User: The target is an FAD-binding FR-type domain-containing protein from an Actinomycetales bacterium: MTVAASLAITARAAGFIARTKVMFARPVVEIGGIVHEFNWLTTHRFVMRPGPQRITVYFKRKESTGAHATTTIDVLPGETVHLVATLEGKGRFSLKMRRDRMDPRTADRAV

The starting antibody Fv, numbered sequentially along each chain: VH: DVKLQESGGGSVKLGGSLKLSCVVSGFTVSNYNMSWVRQTPEKRLELVAVIDAVFNFAYYPDNVKGRFTISRDNAENTLYLQMSSLKSEDTALYYCARHIGGVPAMDYWGQGTSVTVSS VL: DIQLTQSPASLAVSLGQRATISCRASQSIDDGGDDNLHWYQHKPGQPPKLLIKYVSELLSGVPARFSGSGSGTDFTLNIHPVEEEDTATYYCQHYSDNGFTFGGGTKLEIK

Computed backbone of the complex, before any changes:
Amino acid sequence: MTVAASLAITARAAGFIARTKVMFARPVVEIGGIVHEFNWLTTHRFVMRPGPQRITVYFKRKESTGAHATTTIDVLPGETVHLVATLEGKGRFSLKMRRDRMDPRTADRAV
Amino acid sequence: DVKLQESGGGSVKLGGSLKLSCVVSGFTVSNYNMSWVRQTPEKRLELVAVIDAVFNFAYYPDNVKGRFTISRDNAENTLYLQMSSLKSEDTALYYCARHIGGVPAMDYWGQGTSVTVSS
Amino acid sequence: DIQLTQSPASLAVSLGQRATISCRASQSIDDGGDDNLHWYQHKPGQPPKLLIKYVSELLSGVPARFSGSGSGTDFTLNIHPVEEEDTATYYCQHYSDNGFTFGGGTKLEIK
Repeated sequence: MTVAASLAITARAAGFIARTKVMFARPVVEIGGIVHEFNWLTTHRFVMRPGPQRITVYFKRKESTGAHATTTIDVLPGETVHLVATLEGKGRFSLKMRRDRMDPRTADRAV
Repeated sequence: DVKLQESGGGSVKLGGSLKLSCVVSGFTVSNYNMSWVRQTPEKRLELVAVIDAVFNFAYYPDNVKGRFTISRDNAENTLYLQMSSLKSEDTALYYCARHIGGVPAMDYWGQGTSVTVSS
Repeated sequence: DIQLTQSPASLAVSLGQRATISCRASQSIDDGGDDNLHWYQHKPGQPPKLLIKYVSELLSGVPARFSGSGSGTDFTLNIHPVEEEDTATYYCQHYSDNGFTFGGGTKLEIK
């Protein structure tokens, strides 16, 4: 394995109710069982193993948590998956993903 | 040294408008969640508004929503409360307060500015 | 929609004795392990002073004779031993998904 995979994540809150819920909270992402606290509105990059990974996004106050949203992504070596996690007014994160193209299956002997 | 100083209070008629200011020193106003809290003549404390540091988003209780606006001027290191459509129940001593980082509690308060709404 | 009811509304306590102030929430504020209940001291002519955050965590410079306890709906501020300078009105305050409100206050007098 010569090339690591990455998750680039931005967490935000949409609208009045969501922002009220997280005024004193921090976003958290769990990647393959490893917990990472980060900051709203900035993009954070986390290095991860290639292959299938369980991603859970939630918010955390002092000890309580909320709005857990889980997905599984299969990340190729050298791939960056971009995730925007938006806390919606009904108190749930919606996850929007985009992959940067790094497709080794189409890279043949172009010399 | 953290200090907060409110100003702009006074007497105003029902339905009138008033703008309160809170000049802060010893910290940058944009780095903290900031609140206005009022003490009524009955000695009750009531949250009036909160502005958060991250989203620059304002929260208001229902009884002032649509009538009051919290804002800040980072260049002047000043927090504001614009009050309009004032009612007799808005008569109070208005405090500017700073939240502890990440905590929904206020560690520094100003001395307050008095607002009287009369008919 | 959470209301905080403090009792008693006032009390008089002899110097050196214990003052006990109750704060009851109309519904539980324990949201997944957070007890966002805080206590303030308010002396006439001064701004409110935060004494205790998160039920029992004393702020720096607050004397150890102040203590807080409780969970769920029932919370207590204790002052022991009571000193002359403790004459004040004491307020509890909560934050939760259901509000940001203060209790009605308890006036403490030293006899």

All structures and binding effects here are computed, and none is measured in a laboratory.

What does light-chain D34W do?

Expert: It is predicted to impair binding severely. D34, in CDR-L1, hydrogen-bonds to the backbone of target K62, E63 and S64, and the mutant has no reliable pose. Tryptophan probably cannot reproduce those bonds or fit the same space.

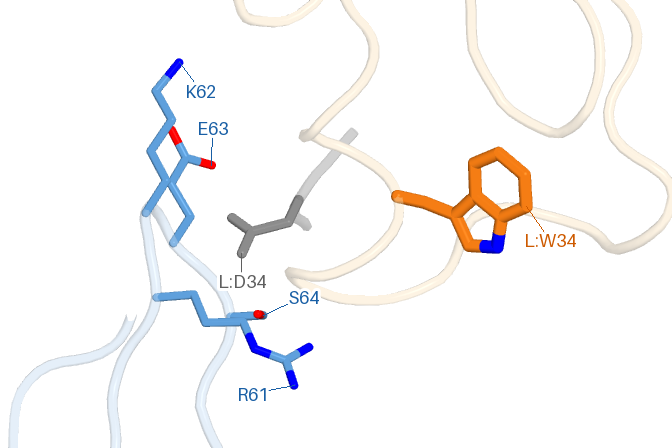
Light-chain D34W laid onto the earlier pose near R61 to S64, with the old side chain gray, the new one orange and target residues blue. Throughout, dashed lines are the polar contacts of just the one model drawn; the text goes by what most predictions agree on, which may be fewer bonds.

User: What about heavy-chain D52E?

Expert: Predicted affinity decreases sharply. D52, in CDR-H2, lies against target M23, and with glutamate the complex cannot be modelled confidently. The charge is unchanged, so the extra length is the likely problem.

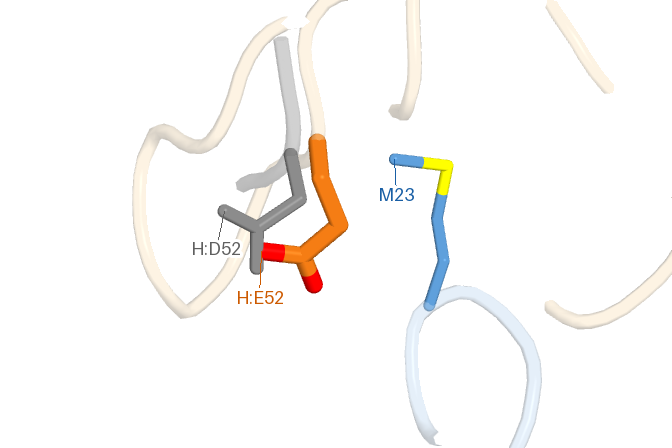
Heavy-chain D52E beside target M23.

User: And heavy-chain P104G?

Expert: This mutant underperforms badly in silico, with no trustworthy pose. P104, in CDR-H3, rests on target F24. Glycine removes the ring that makes this contact and may also loosen the loop.

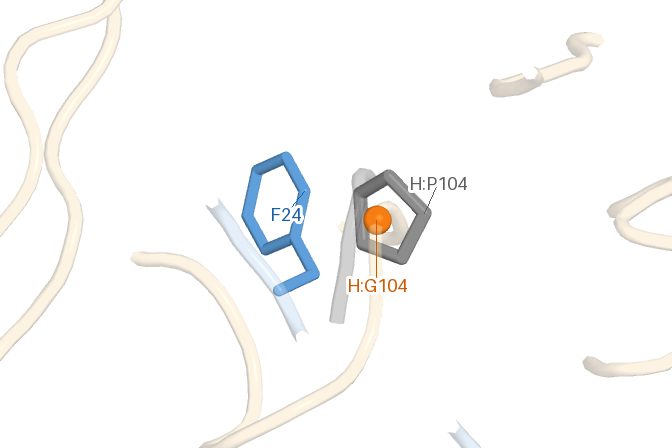
Heavy-chain P104G beside target F24.

User: How does heavy-chain H99S fare?

Expert: Predicted affinity is about the same, and the incumbent stays. Serine touches target F24 as histidine does, suggesting that this CDR-H3 position needs no ring. Elsewhere, light-chain D31 loses its backbone hydrogen bond to target S64.

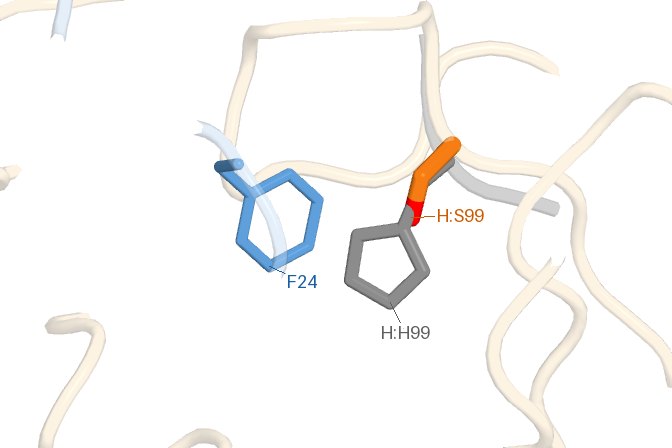
Heavy-chain H99S beside target F24.

User: What happens with heavy-chain F55L?

Expert: It is predicted to destabilize the complex. F55, in CDR-H2, spans target A13, R19, V22, W40 and L41. Leucine reaches only W40 and L41, and neighboring heavy-chain V54 loses contact with L41. Leucine is hydrophobic but apparently too small to cover this patch.

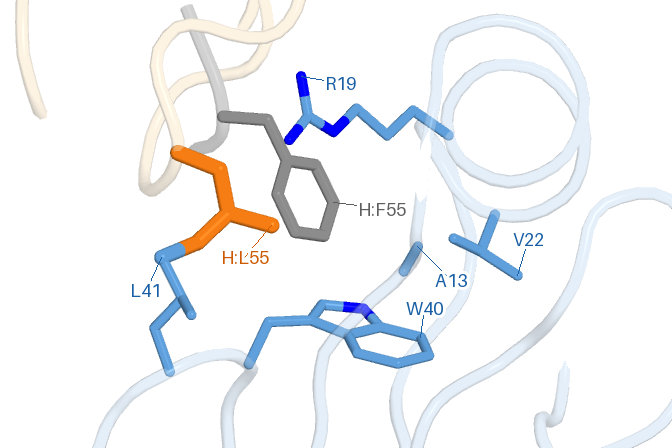
Heavy-chain F55L among target A13, R19, V22, W40 and L41.

User: And heavy-chain P104F?

Expert: Predicted affinity falls steeply. Proline's contact with target F24 gives way to an uncertain pose. Since both glycine and phenylalanine fare poorly, the loop may depend on proline's compact shape and constrained backbone.

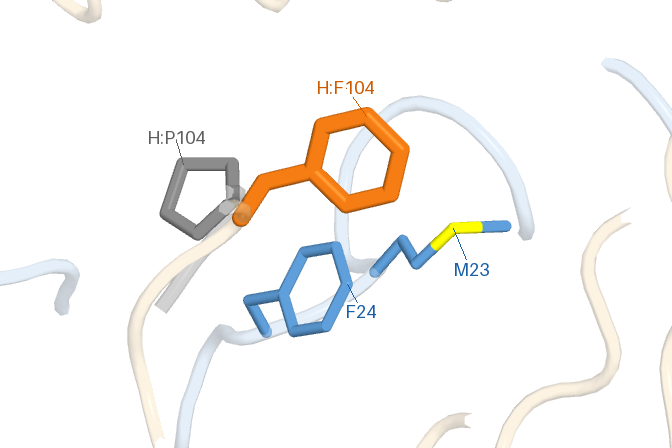
Heavy-chain P104F near target M23 and F24.

User: What does heavy-chain V54M do?

Expert: It is predicted to destabilize the complex greatly. V54, in CDR-H2, sits against target W40 and L41, while the mutant has no dependable pose. A long, flexible side chain may fit poorly where a short, branched one sits.

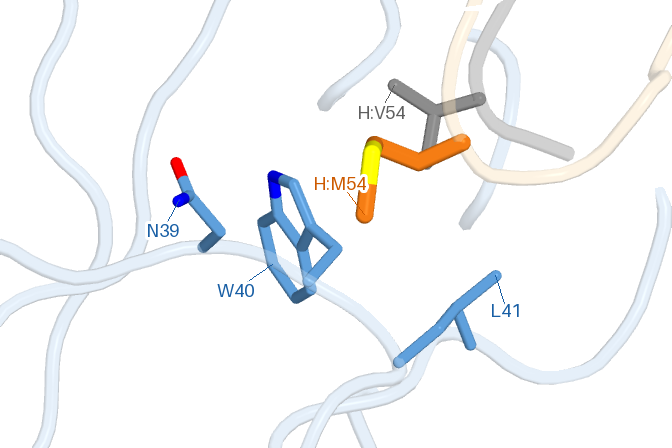
Heavy-chain V54M near target N39, W40 and L41.

User: What about heavy-chain G102Y?

Expert: It outperforms the incumbent in silico and replaces it. G102, in CDR-H3, only grazes target F24, whereas tyrosine lies against F24, A25 and R26. That added surface seems to outweigh two light-chain losses: the hydrogen bond from Y95 to the target T20 backbone, and the salt bridge from D97 to target K21.

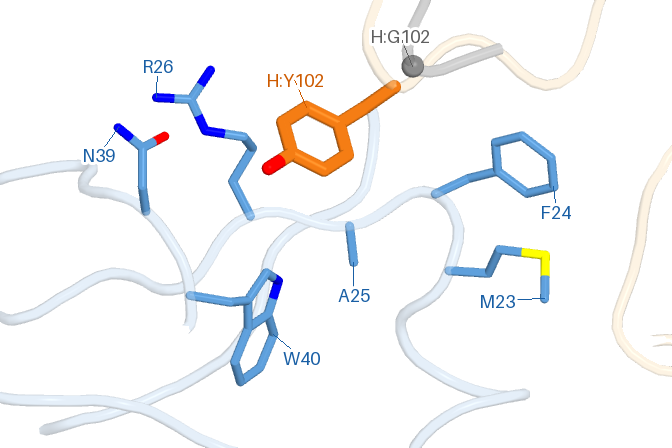
Heavy-chain G102Y near target F24, A25 and R26.

User: And light-chain D31T?

Expert: Predicted binding is essentially unchanged, so the edit is not kept. D31, in CDR-L1, forms a salt bridge with target R61 and a backbone hydrogen bond to S64, while threonine merely brushes S64. Those bonds may add little, perhaps because water competes for them.

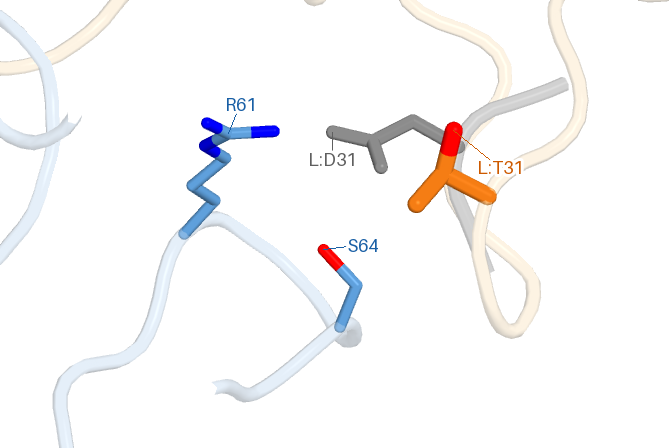
Light-chain D31T near target R61 and S64.

User: How does heavy-chain N33T compare?

Expert: It is about level in silico, and the incumbent stays. Threonine keeps this CDR-H1 position's contact with target F24 but lacks asparagine's hydrogen bond to the M23 backbone, which therefore looks dispensable.

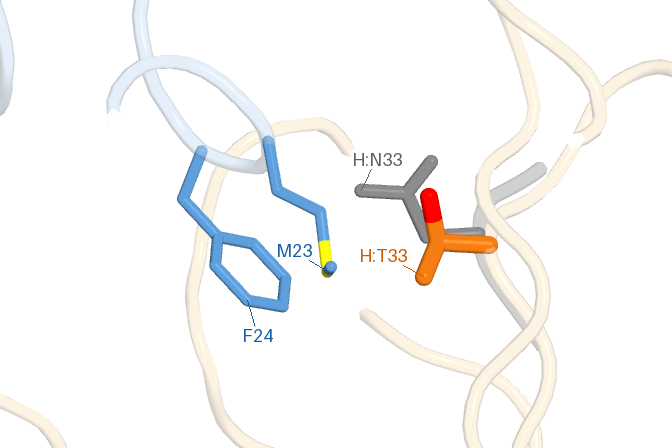
Heavy-chain N33T near target M23 and F24.

User: What about heavy-chain V54L?

Expert: This edit is predicted to impair binding greatly. Valine touches target W40 and L41, but leucine touches only W40. Together with methionine, this suggests that longer side chains do not fit here, even hydrophobic ones.

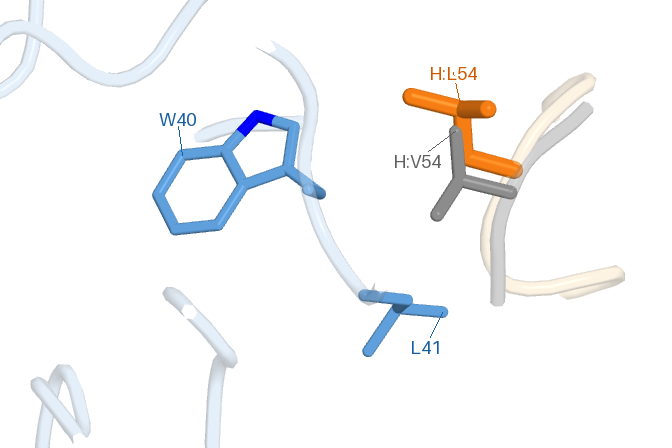
Heavy-chain V54L beside target W40 and L41.

User: And heavy-chain P104L?

Expert: The mutant underperforms by a wide margin in silico. Proline's fit against target F24 is again replaced by an unreliable pose. Aliphatic character alone seems insufficient, which points to the proline ring itself.

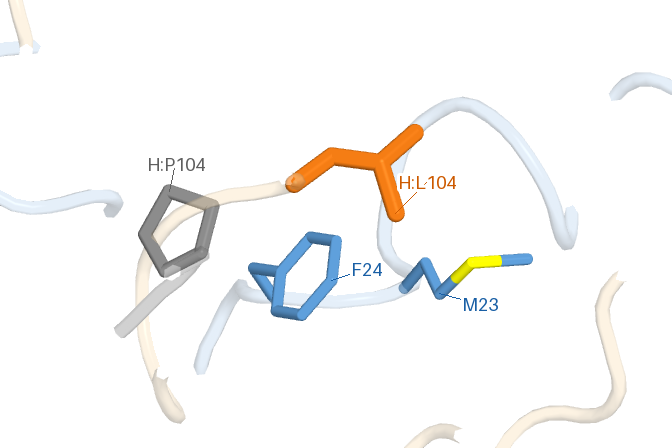
Heavy-chain P104L near target M23 and F24.

User: What does heavy-chain F57R do?

Expert: Predicted affinity drops sharply. F57, in CDR-H2, covers F16, R19 and T20 on a target helix, along with M23. Arginine gives up that packing and puts a positive charge near R19, where it is probably repelled.

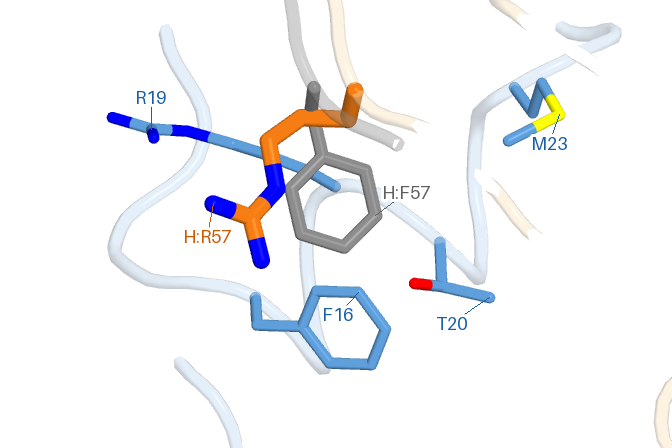
Heavy-chain F57R among target F16, R19, T20 and M23.

User: How does heavy-chain F55L fare now that heavy-chain Y102 is present?

Expert: It again underperforms in silico. Leucine keeps target W40 and L41 but loses A13, R19 and V22. Light-chain Y95 and D97 regain their bonds to target T20 and K21, which apparently does not make up for the missing ring.

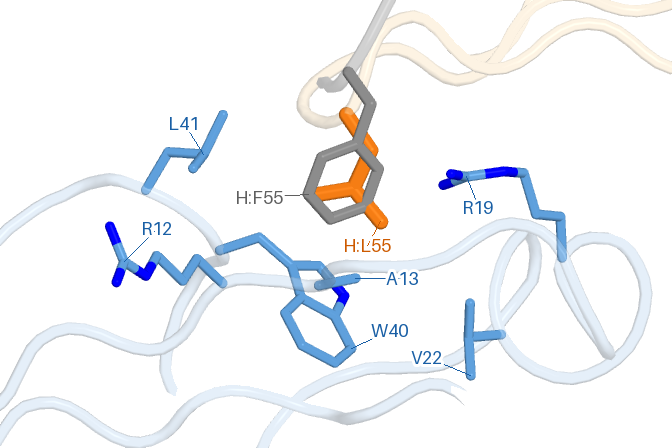
Heavy-chain F55L near target A13, R19, V22, W40 and L41.

User: What about light-chain Y95W?

Expert: It is predicted to stabilize the complex and becomes the incumbent. In CDR-L3, tyrosine touches target F24, while tryptophan reaches both F24 and R61. Light-chain D97 also recovers its salt bridge with target K21. The broader ring, a good partner for arginine, may explain the gain, though the salt bridge could contribute.

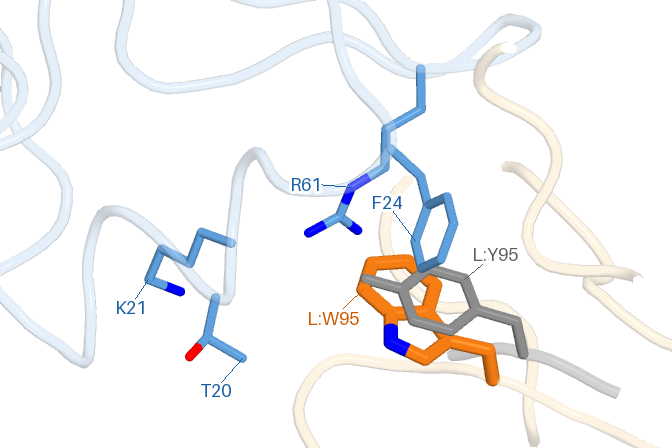
Light-chain Y95W near target T20, K21, F24 and R61.

User: And heavy-chain F55V?

Expert: Predicted affinity decreases. Of phenylalanine's target contacts, valine keeps only L41, although light-chain D31 gains packing against target R61. As with leucine, the smaller side chain seems to leave too much of the patch uncovered.

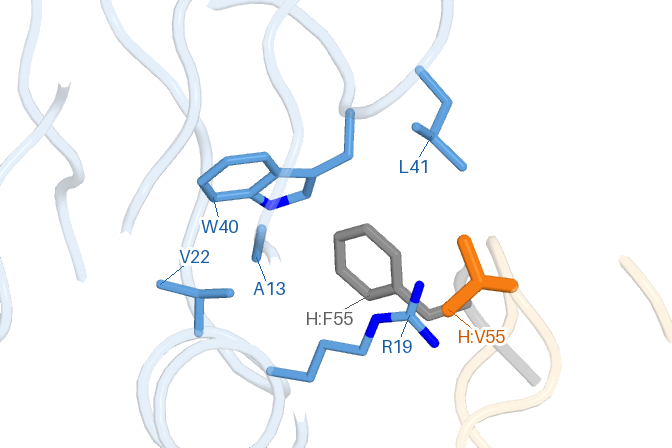
Heavy-chain F55V among target A13, R19, V22, W40 and L41.

User: What does heavy-chain Y102L do?

Expert: It is predicted to improve binding, and the edit is kept. Leucine touches the same target residues as tyrosine, F24, A25 and R26, so the contacts do not explain the gain. The position evidently needs no aromatic ring.

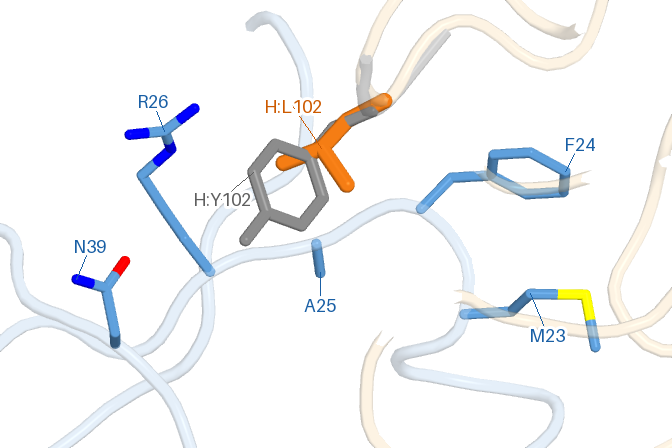
Heavy-chain Y102L near target F24, A25 and R26.

User: Which design is best overall?

Expert: The one carrying heavy-chain G102L and light-chain Y95W, which far outperforms the start in silico and has a confidently predicted interface: VH: DVKLQESGGGSVKLGGSLKLSCVVSGFTVSNYNMSWVRQTPEKRLELVAVIDAVFNFAYYPDNVKGRFTISRDNAENTLYLQMSSLKSEDTALYYCARHIGLVPAMDYWGQGTSVTVSS VL: DIQLTQSPASLAVSLGQRATISCRASQSIDDGGDDNLHWYQHKPGQPPKLLIKYVSELLSGVPARFSGSGSGTDFTLNIHPVEEEDTATYYCQHWSDNGFTFGGGTKLEIK

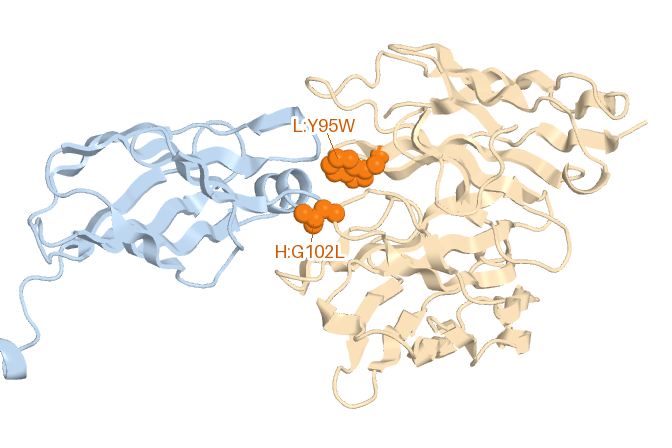
The final complex, with the target pale blue, the binder pale orange and side chains that differ from the start as orange spheres.

User: What does this target want from a binder?

Expert: The predictions favor close packing around target F24, with proline at heavy-chain 104, leucine at heavy-chain 102 extending to A25 and R26, and tryptophan at light-chain 95 extending to R61. In heavy-chain CDR-H2, they favor short D52 against target M23, compact V54 against W40 and L41, and broad phenylalanine rings at 55 and 57 along the helix carrying R19. Light-chain D34 appears to anchor the target backbone from K62 to S64.

Heavy-chain 33 and 99 and light-chain 31 each tolerate the small polar replacement tried. The predictions argue against lengthening heavy-chain 52 or 54, shrinking heavy-chain 55, replacing heavy-chain P104, putting a bulky ring at light-chain 34, or bringing positive charge near target R19.